Biochemist: The target is small ribosomal subunit protein uS10 from Rhodopirellula baltica: MSTGPSEVIRIRMEAYDHAVLDQSARDIVDTVKATASIVHGPIPLPTRIERYTVLSSPFVNKKARQQYEIRTHKRLVDIVQASAKTIEALNKLSLPAGVDIKIKASAR

The starting binder is an antibody Fv, numbered sequentially along each chain: VH: QVQLVQSGAEVKKPGASVKVSCKAFGYTFTSYNIHWVRQAPGQGLEWVGWILNGSGLTNYAQKFQGRVTMTRDTSISTAYMELSRLRSDDTAVYYCARLANYDDDDDPEDYWGQGTMVTVSS VL: DIQMTQSPSSVSASVGDRVTIACRASQSISKDLNWYQQRPGKAPQLLIYAASNLQSGVPSRFSGSGSGTDFTLTINSLQPEDFATYYCQQDYFLYVTFGGGTKLEIK

The two are predicted to dock like this:
């Protein structure tokens, strides 16, 4: 039996606060490495930017229009040669405040 | 053409074990995961777990932890699910499936076996 | 674990009607929500993936929407072949969870 390089457990992480995101990514990587798995990343992915125009007054005037943007920072962590201990650790993972974490197993 | 073919129906007594097979055709078996999903008569779908066919690594739903074992034989492109200490509420159709993977811009196709009826009765 | 709650559990409708089926996740699952159709005696089939994307070959009368915790499947102008059971399913985390199903019956 062998673990091919195409088998990964992929952790996709998003947050509005890149500092919280990077700390959470480091914590997850350290946790996973303790299970004797091989970890790639964290890899930065393109930031998602959403821009909005908001009226700040019920009466229309040009100075009452404001624009703001929301930046969603993204990181990718791939776990190669995961073990049963790796799955156990990931199933017990606490979600950090302000960080959205998606974990999927992929054979490709 | 992708196809999943399962073993035939089984009748078991409480306390026994059952092992259902799922043979894959038309694709590279070790490049895709297999999920097992069951459905009791007149009831909804219930996920049992997955297996990574390359490594044999598994993940089981909490409900089945300690009673289910998923394995595979890569030489014959076949996945297996074994459920032990059967009880009457384990009576269900058991499906194997290659579920869609849409995160990597691949074709989001799913493929299901025909199902295996397992009846647990005294 | 992420629980998926479908409503209604069954609905009775006529050909030509518009039907809406809701699915609620116990926590945010972003857009990682799939819809399956299961006809009697058959295996389930993927209908909609990632909340809103129609699977190949699925008629345009089907649509999905939602993000986060609240998701909707809508069937416009029901056809006889649409009378089936519909399941939502999350694959946001390491495990998969199905909703309880919504049985769509002919009135």
């Amino acid at each position: 039996m062998s673990t091919g390089p195409s088998e990964v457990i992929r952790i996709r992480m998003e947050a509005y606060d890149h500092a919280v995101l990077d700390q959470s990514a480091r914590d997850i990587v350290d946790t996973v490495k303790a299970t004797a798995s091989i970890v790639h990343g964290p890899i930065p992915l393109p930031t998602r930017i959403e821009r909005y125009t908001v009226l700040s007054s019920p009466f229309v005037n040009k100075k009452a229009r404001q624009q703001y943007e929301i930046r969603t920072h993204k990181r990718l962590v791939d776990i190669v040669q995961a073990s049963a201990k790796t799955i156990e650790a990931l199933n017990k993972l606490s979600l950090p405040a302000g960080v959205d974490i998606k974990i999927k197993a992929s054979a490709r | 053409q992708v196809q999943l073919v399962q073993s035939g129906a089984e009748v078991k007594k409480p306390g026994a074990s059952v092992k259902v097979s799922c043979k894959a055709f038309g694709y590279t078996f070790t490049s895709y995961n297999i999920h097992w999903v069951r459905q009791a008569p007149g009831q909804g779908l219930e996920w049992v777990g997955w297996i990574l066919n390359g490594s044999g690594l598994t993940n089981y739903a909490q409900k089945f932890q300690g009673r289910v074992t998923m394995t595979r034989d890569t030489s014959i492109s076949t996945a297996y699910m074994e459920l032990s200490r059967l009880r009457s509420d384990d009576t269900a159709v058991y499906y194997c499936a290659r579920l869609a993977n849409y995160d990597d811009d691949d074709d989001p196709e799913d493929y299901w076996g025909q199902g295996t009826m397992v009846t647990v009765s005294s | 674990d992420i629980q998926m709650t479908q409503s209604p559990s069954s609905v009775s409708a006529s050909v030509g009607d518009r039907v809406t089926i809701a699915c609620r996740a116990s926590q945010s699952i972003s857009k990682d929500l799939n819809w399956y159709q299961q006809r009697p005696g058959k295996a389930p089939q993927l209908l909609i993936y990632a909340a809103s994307n129609l699977q190949s070959g699925v008629p345009s009368r089907f649509s999905g929407s939602g993000s986060g915790t609240d998701f909707t499947l809508t069937i416009n102008s029901l056809q006889p072949e649409d009378f089936a059971t519909y399941y939502c399913q999350q694959d946001y985390f390491l495990y998969v969870t199905f909703g309880g199903g919504t049985k769509l019956e002919i009135k």

Where does it sit?

Structural biologist: Along the target strand from Asp100 to Ala105, reaching the target's helical Ile87 and Leu90, acidic Glu7, and basic Arg10 and Arg12. All structures and outcomes here are computed, and none has been checked by experiment.

Biochemist: Is binding lost with heavy D106S and light F93D?

Structural biologist: Yes, predicted binding declines. Light Phe93 rests against target Ile103, which the aspartate hardly reaches, and heavy Trp50 loses its packing too. An acid may suit this nonpolar spot poorly, though the heavy replacement could contribute despite making no steady contact.

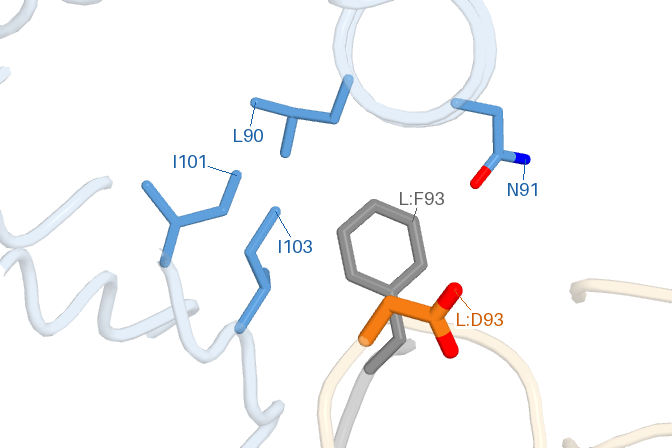
Light F93D is shown with the old side chain gray, the new one orange, and target Leu90, Asn91, Ile101 and Ile103 blue. Here and below, any dashes link polar atoms that lie close in one sampled model; the description keeps to bonds found in a majority of the models.

Biochemist: Would heavy Y102P likely compromise the hold on the target?

Structural biologist: Unlikely; the modelled hold stays about the same. Both residues only graze target Lys104. Elsewhere, new contacts with target Arg108 may offset lost salt bridges.

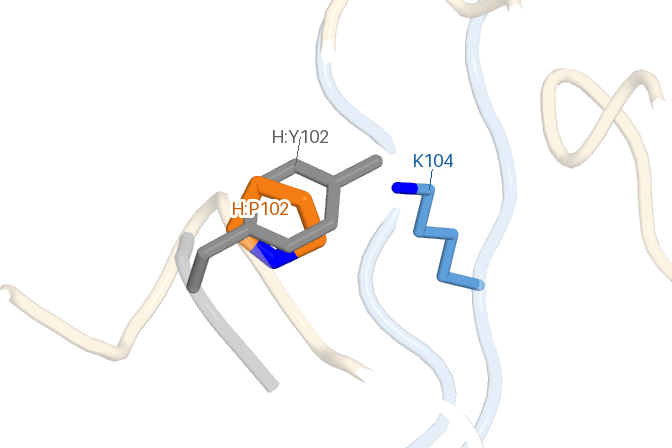
Heavy Y102P is shown beside target Lys104.

Biochemist: Would heavy G54K with light D32N and F93A be worth keeping?

Structural biologist: Not especially; predicted binding barely changes. Heavy Lys54 adds packing against target Pro5 and Glu7, while light Asn32 trades salt bridges to target Lys102 and Lys104 for a hydrogen bond to the former. Light Ala93 mostly lets go of target Ile103. Gains and losses seem to cancel.

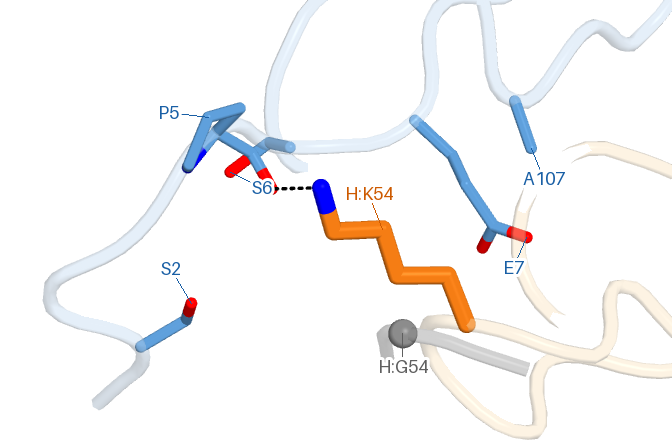
Heavy G54K is shown near target Pro5 and Glu7.

Biochemist: Is binding lost with heavy G54T and D104Y plus light D91Y?

Structural biologist: Yes, it is predicted to weaken, so the starting design stays. Heavy Tyr104 replaces salt bridges to target Arg10 and Arg12 with hydrogen bonds, and light Tyr91 replaces one to target Lys104 with packing. Removing both acids from this basic surface plausibly outweighs heavy Thr54's added packing against target Glu7.

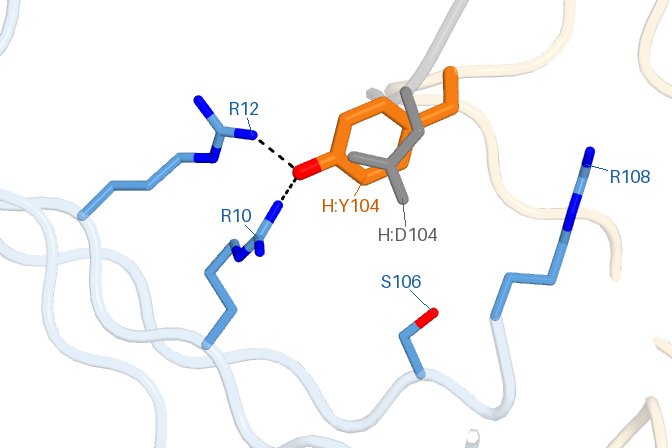
Heavy D104Y is shown with target Arg10 and Arg12.

Biochemist: Would heavy S31Y with light D32W and Y92R compromise the hold?

Structural biologist: Unlikely; the computed hold tightens, making this the best design so far. Light Arg92 turns a hydrogen bond with target Asp100 into a salt bridge and retains the bonds to the target backbone at Ile101 and Ile103. Light Trp32 lies against target Lys102 without the former salt bridges, and heavy Tyr31, like the serine, only brushes the target. The new charge pair may help, but no replacement is isolated.

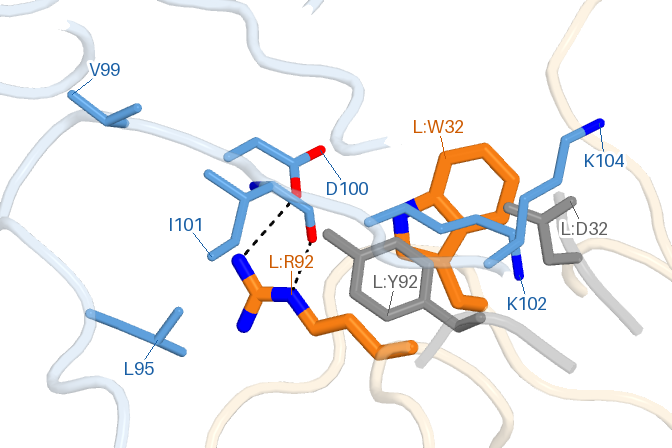
Light Y92R and D32W are shown with target Asp100, Ile101, Lys102 and Lys104.

Biochemist: On that background, would heavy S55E and light W32D be worth adopting?

Structural biologist: Not especially; expected binding hardly moves, although the pose shifts. Heavy Glu55 swaps serine's side-chain hydrogen bond to target Glu7 for packing, while light Asp32 recovers its salt bridge to target Lys102, perhaps compensating.

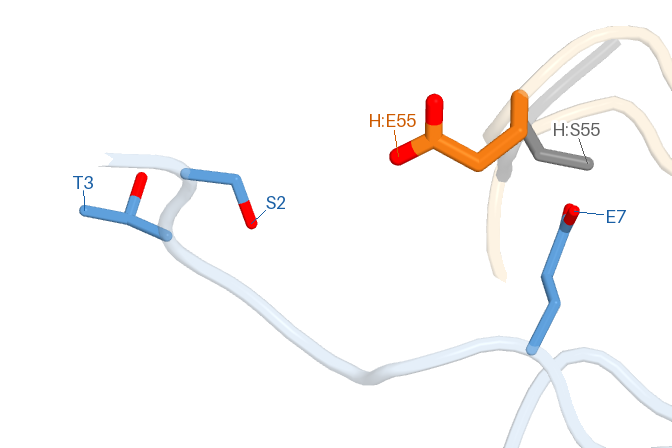
Heavy S55E is shown near target Ser2, Thr3 and Glu7.

Biochemist: Is binding lost with heavy D103E?

Structural biologist: No, there is a slight predicted gain, and it carries forward. Glutamate keeps the salt bridges to target Arg12 and Lys104 and adds packing against that lysine, probably through its extra methylene.

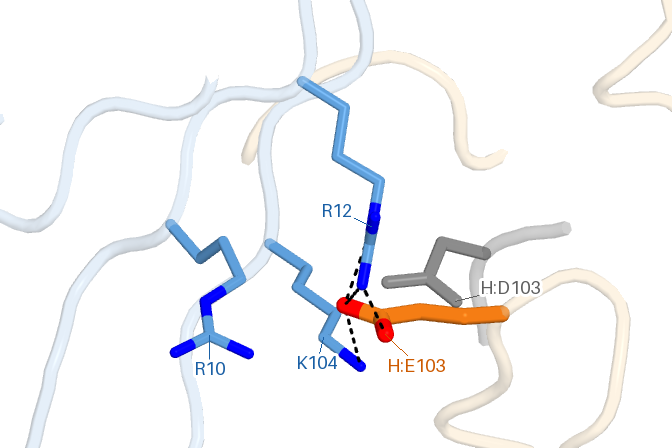
Heavy D103E is shown with target Arg10, Arg12 and Lys104.

Biochemist: Would light F93R and Y95T loosen the hold?

Structural biologist: Unlikely; the modelled hold is much the same, so neither is adopted. Light Phe93 now scarcely meets target Ile103, whereas arginine lies against target Ile101 and Ile103 and hydrogen-bonds to the backbone of target Leu93. Light position 95 stays marginal. Lost contacts from heavy Asn33 and Trp50 to target Ala105 may cancel the benefit.

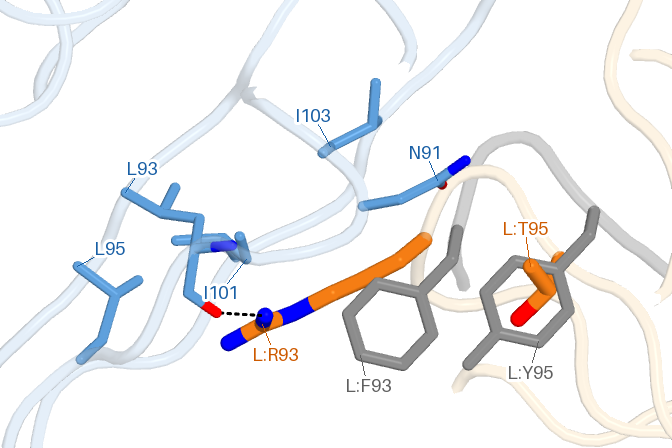
Light F93R and Y95T are shown with target Asn91, Leu93, Ile101 and Ile103.

Biochemist: Would heavy N101Y with light W32Y and F93L be worth keeping?

Structural biologist: No, predicted binding declines. Heavy Tyr101 engages target Lys104 and Ala105, and light Leu93 meets target Leu95 and Ile103, both replacing glancing contacts. Light Tyr32 still leans on target Lys102. Those contacts don't explain the decline, though light Leu94 losing target Ile9 and Ile87 might.

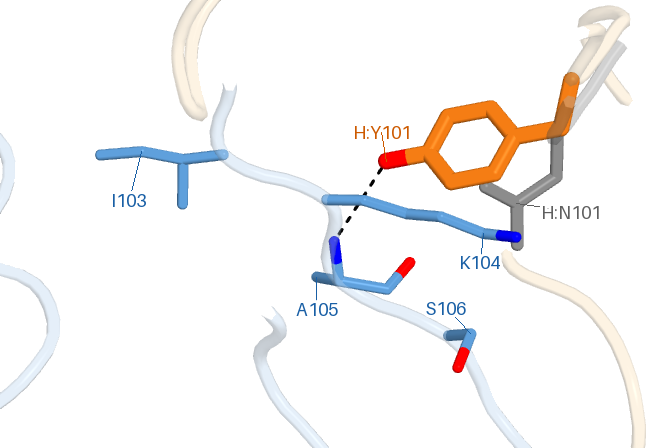
Heavy N101Y is shown beside target Lys104 and Ala105.

Biochemist: Is binding lost with heavy S55H plus light W32D and Y95Q?

Structural biologist: Yes, computed binding falls. Heavy His55 gives up serine's side-chain hydrogen bond to target Glu7 and its contact with target Thr3. Light Asp32 pairs with target Lys102, but light Asp91 loses that same pairing, so there may be no net gain. Light Gln95 remains peripheral.

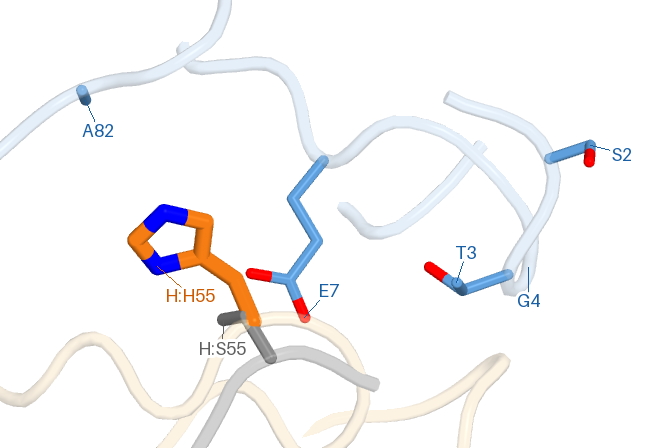
Heavy S55H is shown near target Thr3 and Glu7.

Biochemist: Would light W32D and F93L compromise the hold?

Structural biologist: Unlikely; it is predicted to stay about level. Light Asp32 adds a salt bridge to target Lys102, and light Leu93 settles against target Ile101 and Ile103. However, the heavy chain loses hydrogen bonds to target Glu7 and Ala105, possibly evening things out.

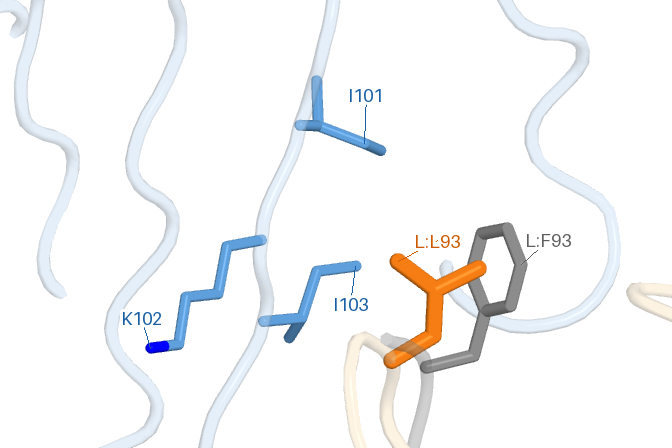
Light F93L is shown with target Ile101, Lys102 and Ile103.

Biochemist: Would heavy G56V and L57H with light F93L be worth adopting?

Structural biologist: No, modelled binding declines, leaving the heavy D103E variant as the best design so far. Heavy His57 keeps leucine's packing and adds hydrogen bonds to target Glu7 and Ala82, light Leu93 meets target Ile103, and heavy Val56 finds no steady partner. Hydrogen bonds lost from heavy Asn33 and Gly54 also vanish in the previous variant, so the cause is unclear.

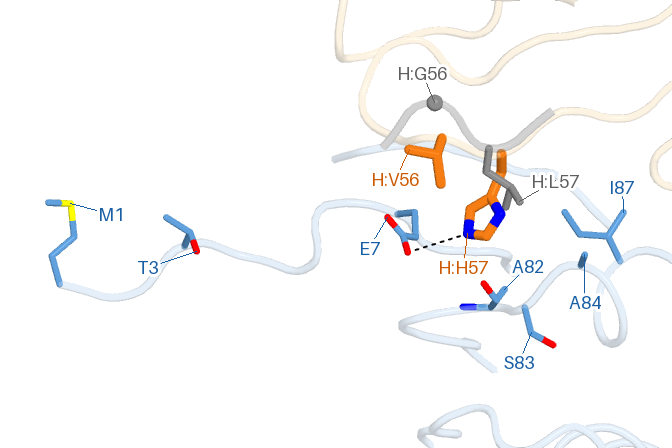
Heavy L57H and G56V are shown with target Glu7, Ala82, Ser83 and Ile87.

Biochemist: Is binding lost with heavy D107S and E109F plus light F93R?

Structural biologist: No, predicted binding improves, and all three carry forward. Heavy Ser107 hydrogen-bonds to target Lys102 and touches target Lys104, where aspartate has no steady contact. Light Arg93 bonds to the target backbone at Leu90 and Leu93, as suits a long hydrogen-bond donor. Heavy position 109 has no lasting partner either way. Since light F93R brings no gain alongside light Y95T, the heavy replacements may matter here.

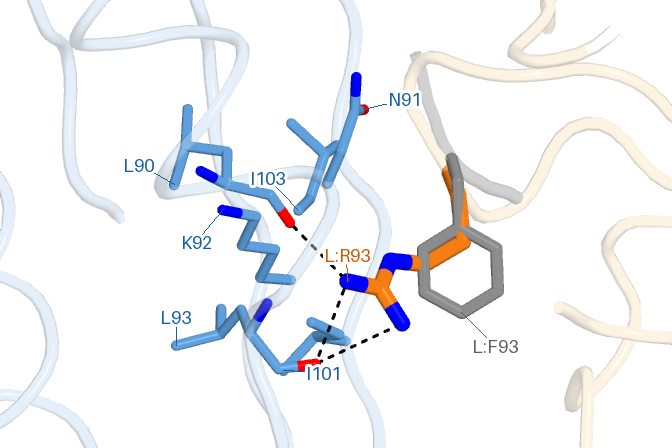
Light F93R is shown with target Leu90, Leu93 and Ile103.

Biochemist: Would heavy D105E compromise the hold?

Structural biologist: Unlikely; the expected hold is about the same, so aspartate stays. Either acid pairs with target Arg10 and Arg12, while packing moves from target Arg12 and Lys104 to Arg10 and Lys102. Charge seems to matter more than length here.

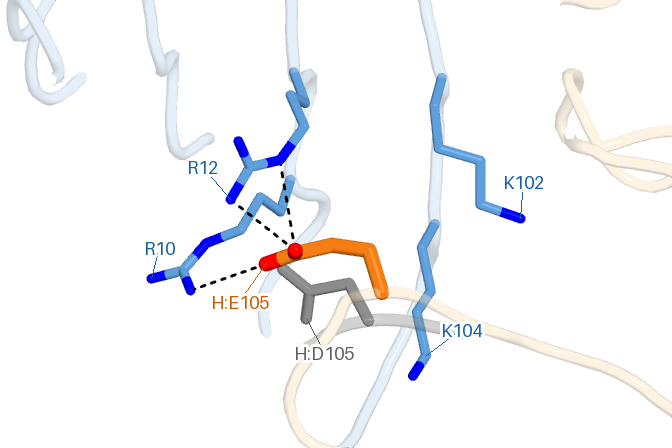
Heavy D105E is shown with target Arg10, Arg12, Lys102 and Lys104.

Biochemist: Would heavy N53P and Y102P be worth keeping?

Structural biologist: Yes, predicted binding improves slightly. Heavy Pro53 rests against target Ala107, whereas asparagine only skims target Glu7. Heavy Pro102 makes faint contacts, like the tyrosine. Prolines may steady these loops, but heavy Y102P alone is neutral in the starting design, so the gain may depend on heavy Pro53 or the changed background.

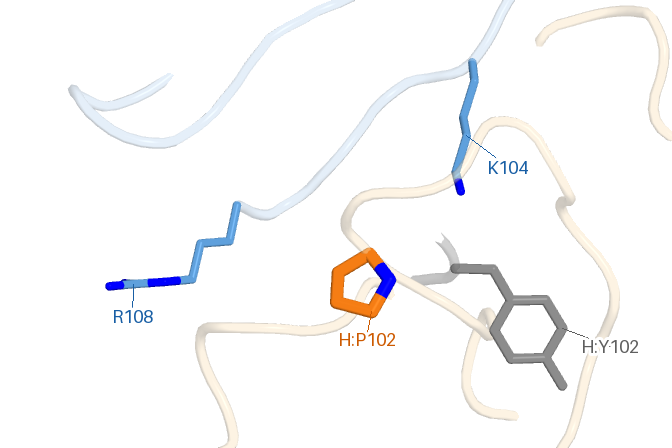
Heavy Y102P is shown near target Lys104 and Arg108, with the old binder laid onto the new pose.

Biochemist: Which design is best overall?

Structural biologist: That variant, which has a confidently modelled interface and is predicted to bind far better than the start. It carries heavy S31Y, N53P, Y102P, D103E, D107S and E109F, with light D32W, Y92R and F93R.

Its sequence is: VH: QVQLVQSGAEVKKPGASVKVSCKAFGYTFTYYNIHWVRQAPGQGLEWVGWILPGSGLTNYAQKFQGRVTMTRDTSISTAYMELSRLRSDDTAVYYCARLANPEDDDSPFDYWGQGTMVTVSS VL: DIQMTQSPSSVSASVGDRVTIACRASQSISKWLNWYQQRPGKAPQLLIYAASNLQSGVPSRFSGSGSGTDFTLTINSLQPEDFATYYCQQDRRLYVTFGGGTKLEIK

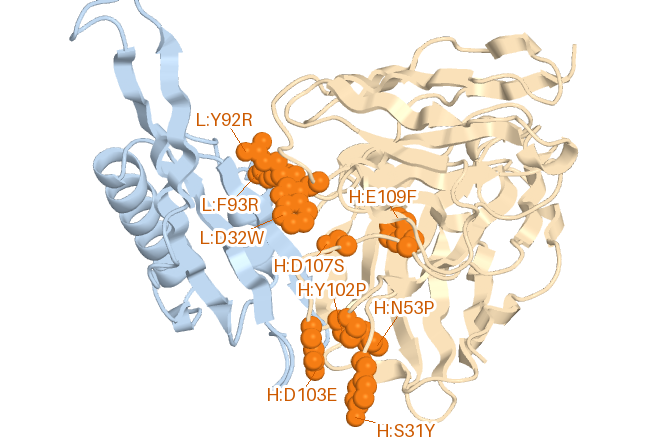
The final complex is shown with the target pale blue, the binder pale orange, and side chains that differ from the start as orange spheres.

Biochemist: So what does this target want from a binder?

Structural biologist: The predictions favor hydrogen bonds to its backbone, from light Arg92 and Arg93 and heavy Asn33, beside nonpolar packing from light Leu94 and heavy Trp50, Leu52 and Leu57 around target Ile87, Ile103 and Ala105. They favor a small hydrogen-bond donor, heavy Ser55, at target Glu7. The basic patch suits acids, heavy Asp105 at target Arg12 and light Asp91 at target Lys102, with polar heavy Ser107 alongside.

They disfavor variants with aspartate at light 93, tyrosines replacing salt-bridging acids at both heavy 104 and light 91, histidine at heavy 55 or 57, or tyrosine at heavy 101, although each comes with other replacements. Added contacts often bring no predicted benefit when established ones slip elsewhere.